The target is the Lsr2 protein from Streptosporangiales.

Target sequence: MANQPLYTLIDGEPVLSHEAVALLIDMPPETVRAEWQRQAAQGEPGMTLPDSWVKRGKRIRKEVAAALGHEPGMKEAVDHLAAKARAS

Starting binder sequence: SAFEKLVKKVMSILRIYKDKIMAEIESPDFSYEEAIEILKEALKEVKKAIDDFVAKHPDLADDAKLLDATALYLIINLYRAVAAENERRNQ

Here is the predicted structure of the unmutated complex.
């Protein structure tokens, strides 16, 4: 299958694909991949968190928390957002 | 700033574990199980750094959680490298 999973569990903890990060900040996956590739070309992948990504992540976490009725863990948030995306 | 120190700490942790993973992948004695244990250690160290920071700076919890997601993305790339090497050696 050409599709990679959104995350893999290592000792019960999720490690995230760029598609999962894209869900958590409500961005196109291609935008997230391009930004990571740009930073990797400078030798520093993940060293800069765009302010807009932080703001979007905060909004998304609040929306997920409201939907679930509690503060989500990382896996819970991704599962919820993935299910929501599949239903659309 | 305190958050900039957290970013540097998390990236330092990830660099150490990336080097360990690459050394294992390049080893004639490569062990998938040992590589997975290295990744578990990386996850534990990142989680501790993030959790400790959030406890001290709750006003920056959202920033720290996004950094956590970034770290988890970087770790999946190491996991995929380990899985690919394991597959290559078992073909």
């Amino acid at each position: 299958m050409a599709n990679q999973p959104l995350y893999t569990l290592i000792d019960g903890e999720p490690v995230l694909s760029h598609e999962a990060v894209a869900l958590l900040i409500d961005m196109p996956p291609e935008t997230v991949r391009a930004e990571w590739q740009r930073q990797a070309a400078q030798g520093e992948p993940g060293m800069t968190l765009p302010d807009s990504w932080v703001k979007r992540g905060k909004r998304i976490r609040k929306e997920v928390a409201a939907a679930l009725g509690h503060e989500p863990g990382m896996k819970e948030a991704v599962d919820h957002l993935a299910a929501k995306a599949r239903a659309s | 700033s305190a958050f900039e120190k957290l970013v540097k700490k998390v990236m330092s942790i990830l660099r150490i574990y990336k080097d360990k993973i690459m050394a294992e992948i390049e080893s004639p004695d490569f062990s998938y199980e040992e590589a997975i244990e290295i990744l578990k250690e990386a996850l534990k160290e990142v989680k501790k750094a993030i959790d400790d920071f959030v406890a001290k700076h709750p006003d920056l919890a959202d920033d720290a959680k996004l950094l956590d997601a970034t770290a988890l993305y970087l770790i999946i790339n190491l996991y995929r490298a380990v899985a690919a090497e394991n597959e290559r050696r078992n073909q």

Every structure and every effect on binding described here is computed, not measured in an experiment.

The starting binder serves as the template, and the first mutant carries K40P. Lys40, in the binder's second helix, rests against target Asp11. As for this mutation, the binder is predicted to end up binding far worse. No reliable docked arrangement emerges. Proline lacks the backbone hydrogen that a helix uses for hydrogen bonding, so it may distort this segment.

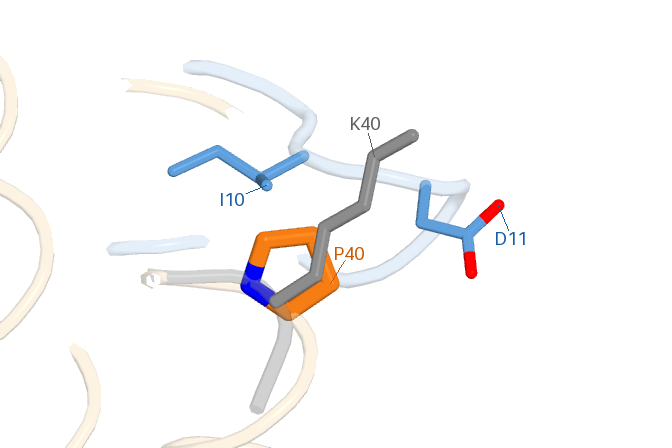
K40P overlaid on the template's pose, with the old side chain gray, the new one orange, and target Ile10 and Asp11 blue. Here and below, any dashes link polar atoms that lie close in one sampled model; the text goes by what most predictions agree on, which may be fewer bonds.

The next mutant combines L66F and A69M in the third helix, where Leu66 touches target Leu49, Trp53 and Val54, and Ala69 touches target Met74. Assuming the binder acquires both, the complex is expected to be far less stable. Phe66 trades Trp53 for target Gly57 and Arg61, and Met69 adds target Val21, Leu24 and Ile25, but binder Thr70 loses target Trp36 and Gly46. The added bulk may push neighbors out of place, though neither mutation can be blamed alone.

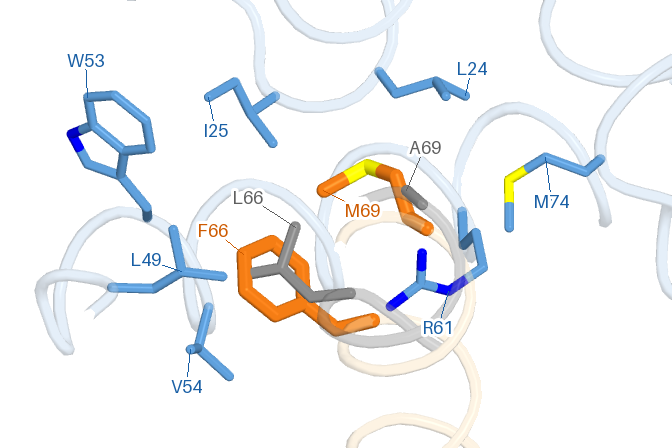
L66F and A69M among target Leu24, Ile25, Leu49, Trp53, Val54, Arg61 and Met74.

L39F replaces a second-helix leucine that lies against target Ile10. When it comes to this mutation, modelled binding gets much worse. The binder can no longer be placed with confidence, perhaps because a rigid ring needs more room than the site offers.

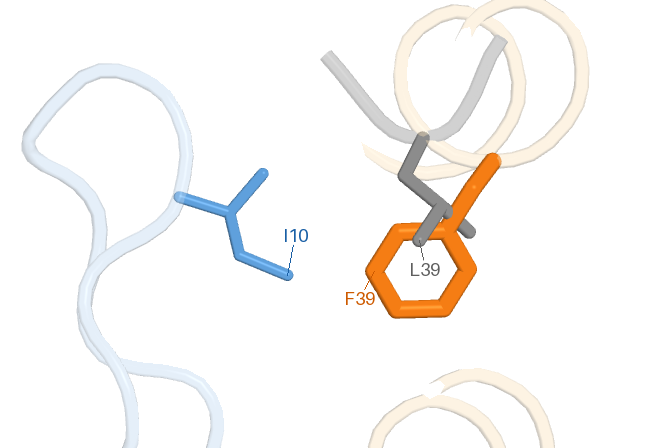
L39F beside target Ile10.

L67N alters a third-helix leucine in contact with target Leu49. Introduced into the binder, it gives a predicted affinity that is severely compromised. Asn67 makes no lasting contact with the target, and binder Phe3 also loses Leu49. A short, polar amide is probably a poor partner for this hydrophobic spot.

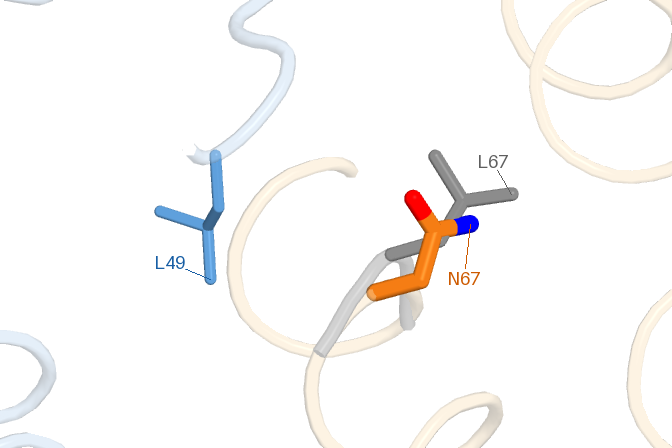
L67N beside target Leu49.

L43F enlarges a second-helix residue that sits on Ile10 and Val15 in the target's strands. Next to the template, this mutant is predicted to bind far worse. Its position on the target becomes uncertain, which suggests that hydrophobicity is not enough here and that leucine's shape matters.

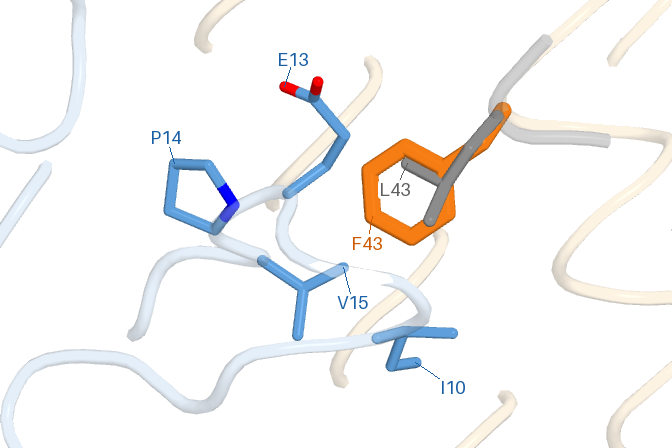
L43F with target Ile10, Glu13, Pro14 and Val15.

K40M and Y73M come together. Binder Lys40 touches target Asp11, while Tyr73, in the third helix, touches target Ser17, His18 and Trp36. In this binder, the pair sharply reduces computed binding. There is no trustworthy model of the complex to explain the loss or assign it to either methionine.

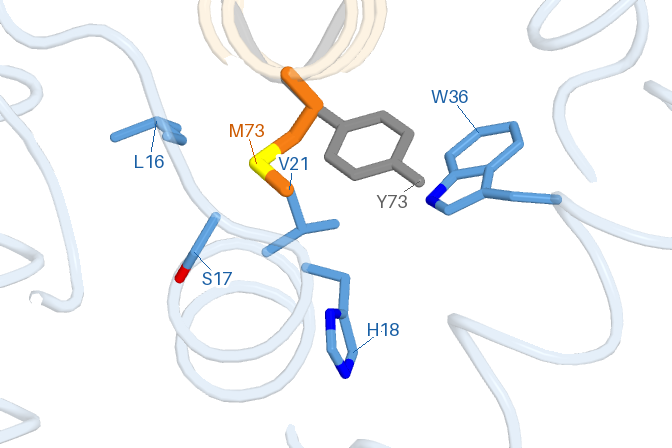
Y73M overlaid on the template's pose, with target Leu16, Ser17, His18, Val21 and Trp36.

R80F changes a third-helix arginine that leans on target Gln4. As for this mutation, the binder ends up binding far worse in the prediction. No dependable binding mode is found. A flexible, polar side chain plausibly suits the edge of this site better than a phenyl ring does.

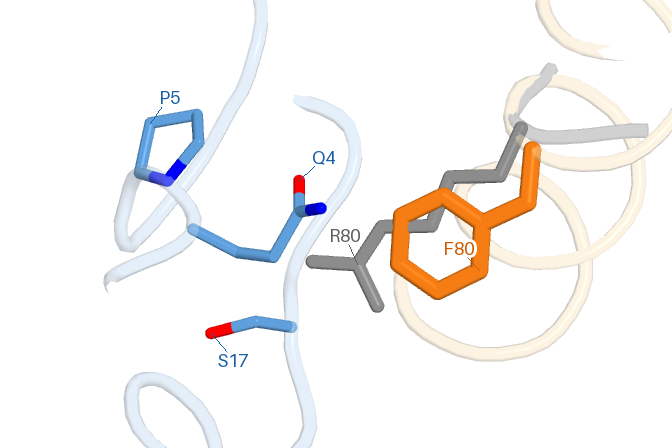
R80F overlaid on the template's pose, with target Gln4, Pro5 and Ser17.

T70V swaps a hydroxyl for a methyl group in the third helix, where Thr70 meets target Trp36 and Gly46. Assuming the binder acquires it, the modelled complex will be less stable. Val70 keeps Trp36 but exchanges Gly46 for target Leu49. The two side chains are similar in size, so threonine's polarity may be what suits it to this target loop.

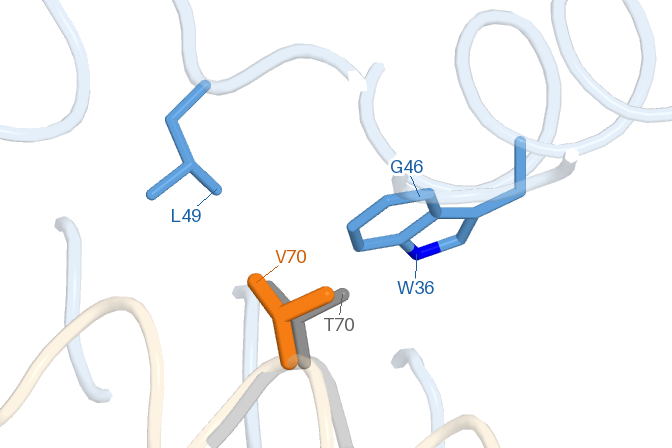
T70V with target Trp36, Gly46 and Leu49.

L67W returns to the binder leucine that contacts target Leu49. Now, with tryptophan, predicted binding gets much worse. Trp67 only grazes target Met47, Thr48 and Leu49, and binder Phe3, Leu66 and Thr70 lose some of their packing. Taken with L67N, this suggests that the position needs both hydrophobic character and moderate size.

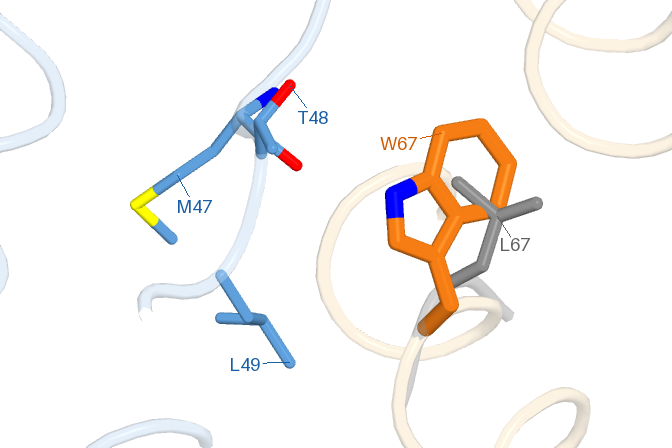
L67W with target Met47, Thr48 and Leu49.

I76G removes a third-helix side chain that presses on target Val15, Leu16 and Ser17. Introduced into the binder, it gives a greatly improved predicted affinity, and the mutant becomes the template. Gly76 merely brushes Val15 and Leu16. Elsewhere, binder Leu14 reaches target Met47, binder Leu43 reaches target Glu13, and binder Asp63 forms a salt bridge with target Lys58, although some packing on target Leu49 and Trp53 is lost. Glycine usually destabilizes a helix, so the gain suggests that isoleucine obstructs a closer fit against the target strand.

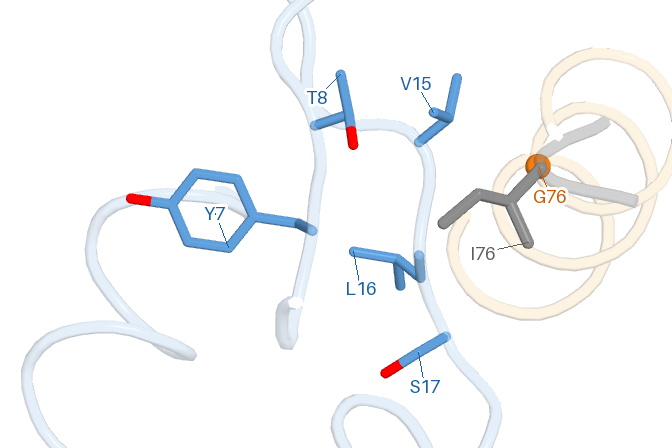
I76G with target Tyr7, Thr8, Val15, Leu16 and Ser17.

L14A and D63T are tried on the Gly76 template. Leu14, in the first helix, touches target Met47, and Asp63, in the third, pairs with target Lys58. Next to the template, this mutant is expected to bind about equally well, and it is not kept. Ala14 has no consistent target contact and Thr63 only skims target Val54 and Lys58, while binder Leu66 regains target Leu49 and Trp53. Either the lost interactions count for little or the repacking offsets them.

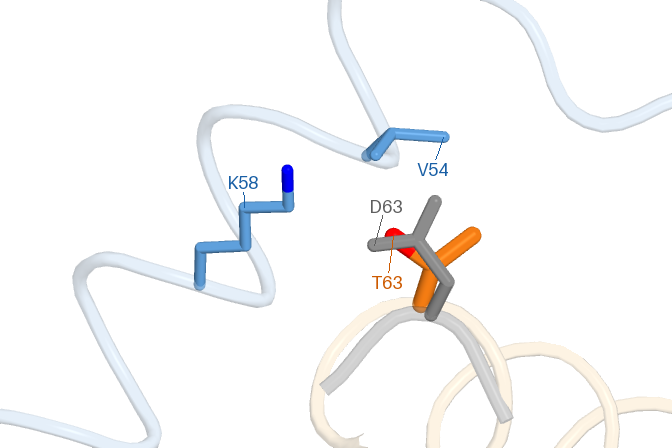
D63T with target Val54 and Lys58.

L66Y replaces a leucine that, in this template, lies on target Val54 and Gly57. In this binder, the mutation reduces predicted binding. Tyr66 spreads over target Ile25, Leu49, Trp53 and Val54, but binder Leu14, Thr70 and Leu74 all lose target Met47. As may also happen in the Phe66 mutant, a ring seems to gain local contacts at the expense of the fit nearby.

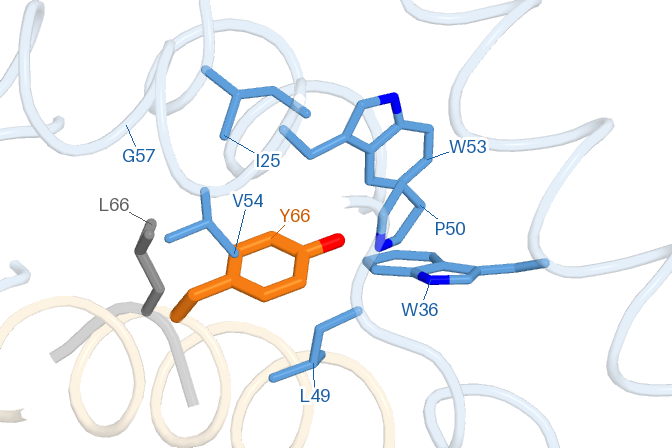
L66Y with target Ile25, Trp36, Leu49, Pro50, Trp53, Val54 and Gly57.

L43D puts a negative charge where binder Leu43 touches target Ile10, Glu13 and Val15. As for this mutation, the binder ends up with far worse computed binding. No convincing complex is obtained. Aspartate probably gives up hydrophobic packing and may repel Glu13, so leucine is favored over both a larger ring and a smaller acid.

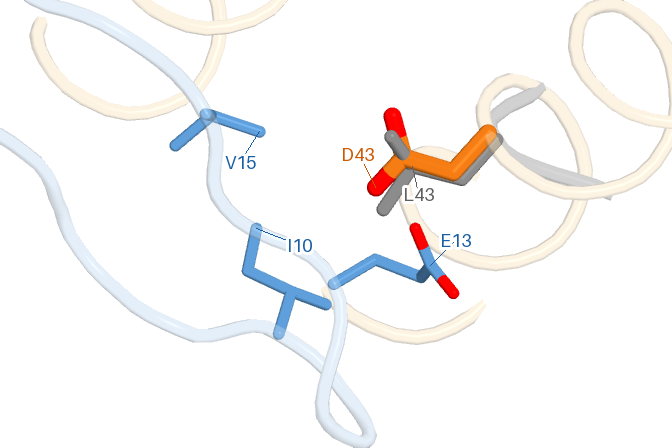
L43D overlaid on the template's pose, with target Ile10, Glu13 and Val15.

Y73N takes away a ring that contacts target Leu16, Ser17, His18, Val21 and Trp36. Assuming the binder acquires it, the complex is predicted to be about as stable as before, and the template keeps tyrosine. Asn73 still touches Val21 and forms hydrogen bonds with Trp36 and the backbone of Leu16. Well-placed polar bonds apparently can stand in for broad aromatic packing.

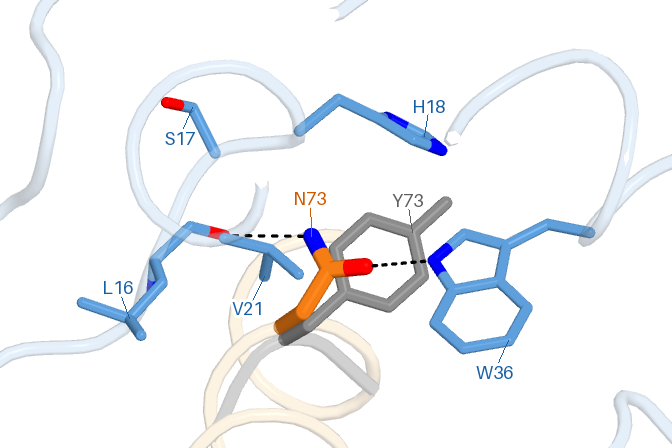
Y73N with target Leu16, Ser17, His18, Val21 and Trp36.

M11L is paired with K65F. Met11, in the binder's first helix, touches target Pro45 and Met47, and Lys65, in the third, lies against target Arg61. When it comes to this pair, modelled binding gets better, and both mutations enter the template. Leu11 keeps only Pro45, whereas Phe65 settles against target Leu24, Arg61 and Met74. Replacing a positive charge beside an arginine with a ring that reaches hydrophobic neighbors is a plausible benefit, but neither mutation is tested alone.

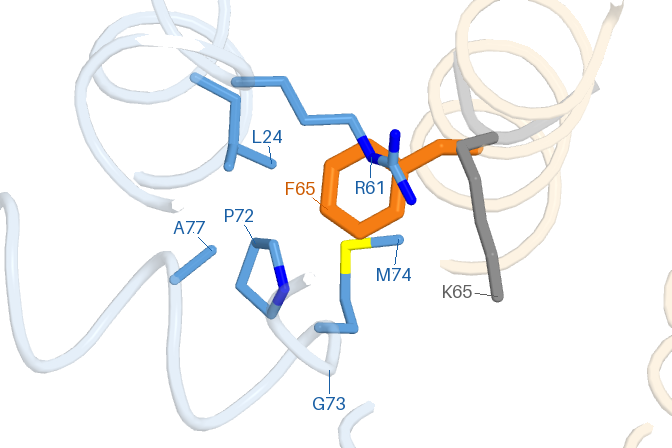
K65F with target Leu24, Arg61, Pro72, Gly73, Met74 and Ala77.

L74A shortens a third-helix residue that touches target Met47. Introduced into the binder, it gives an improved predicted affinity and is carried forward. Ala74 contacts target Trp36. Binder Leu14 and Arg15 now meet target Pro45, and Arg15 hydrogen-bonds to the backbone of target Gly43, while binder Leu39 eases off target Ile10. The smaller side chain may let the target's Pro45 loop settle against the first helix.

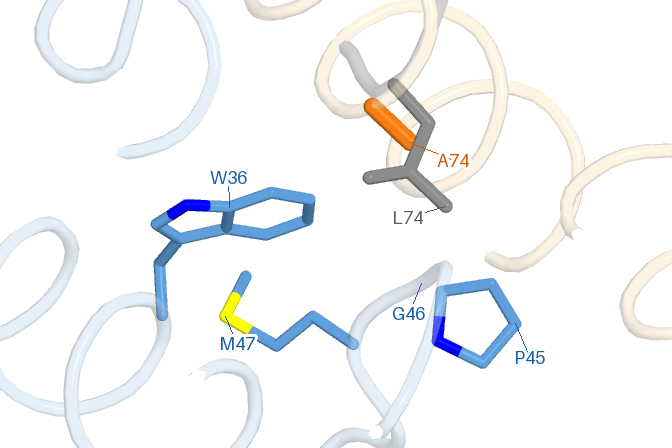
L74A with target Trp36, Pro45, Gly46 and Met47.

R15K changes that same first-helix arginine, with its bond to target Gly43 and its contact with Pro45. Next to the template, the mutant binds about equally well in the computation, and it is not adopted. Lys15 keeps Pro45 but lacks the hydrogen bond, which suggests that the bond contributes little.

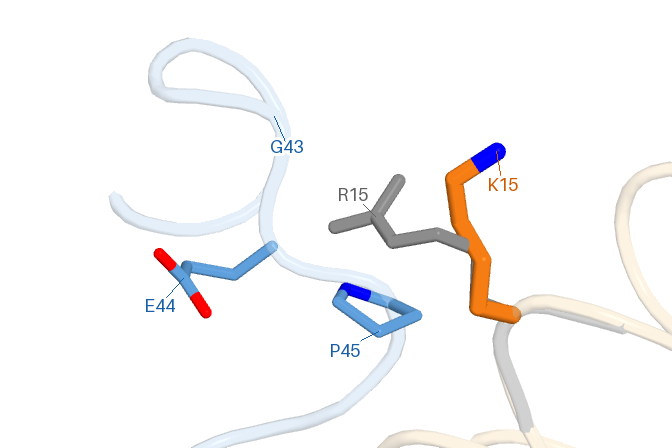
R15K with target Gly43, Glu44 and Pro45.

L39V trims a binder leucine that now only just reaches target Ile10. In this binder, the mutation does not appreciably alter predicted binding, so leucine stays. Val39 makes the same glancing contact. The position seems to accept a smaller side chain more readily than a larger one, although L39F is judged on a different template.

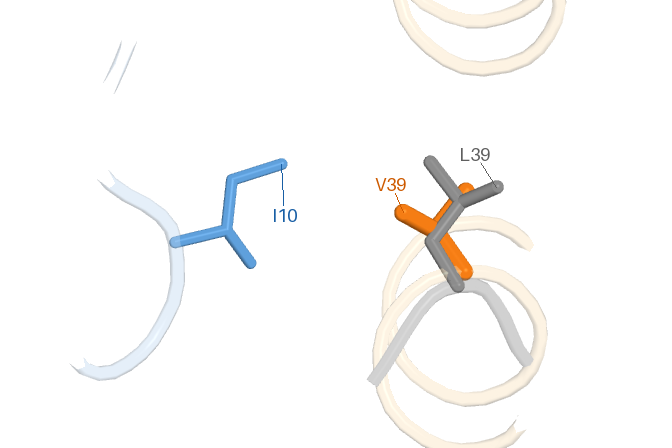
L39V beside target Ile10.

N77M replaces a third-helix asparagine that rests on target Trp36. As for this mutation, the binder is expected to end up binding about as well as before, and the template is unchanged. Met77 also rests on Trp36, so extra hydrophobicity appears to add little here.

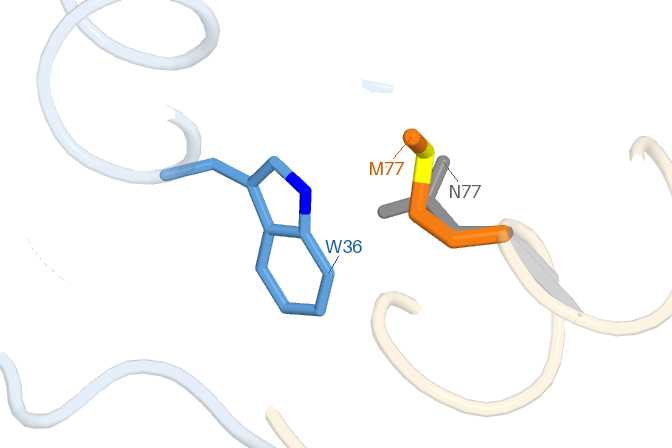
N77M beside target Trp36.

The best design overall carries M11L, K65F, L74A and I76G. It is predicted to bind far better than the starting binder, with a confidently modelled interface.

Final binder sequence: SAFEKLVKKVLSILRIYKDKIMAEIESPDFSYEEAIEILKEALKEVKKAIDDFVAKHPDLADDAFLLDATALYAIGNLYRAVAAENERRNQ

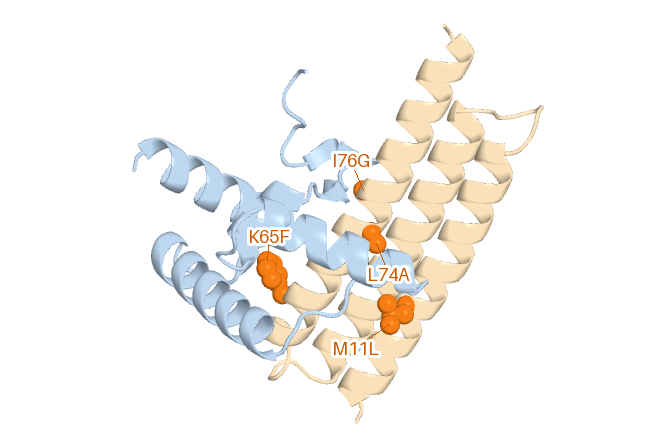
The whole final complex, with the target pale blue, the binder pale orange, and the side chains that differ from the start as orange spheres.

For this target, the predictions favor a binder whose third helix carries most of the interface and stays small at the tight spots: glycine at 76, facing target Val15 and Leu16, and alanine at 74, beside target Trp36. Nearby, binder Leu72 forms a backbone hydrogen bond with target Leu16 in both the starting and final designs, though it is never varied. Phenylalanine at 65, against target Leu24, Arg61 and Met74, is favored together with leucine at 11, against target Pro45.

The predictions also favor keeping the binder's leucines at 43, 66 and 67, threonine at 70, arginine at 80 and, on less direct evidence, lysine at 40. There is more freedom elsewhere: tyrosine or asparagine at 73, arginine or lysine at 15, leucine or valine at 39, and asparagine or methionine at 77.

They disfavor aromatic rings at binder positions 39, 43, 66, 67 and 80, aspartate at 43, asparagine at 67 and proline at 40. A side chain that touches more of this target does not necessarily improve predicted binding, so each one is best judged by how well the rest of the interface fits around it.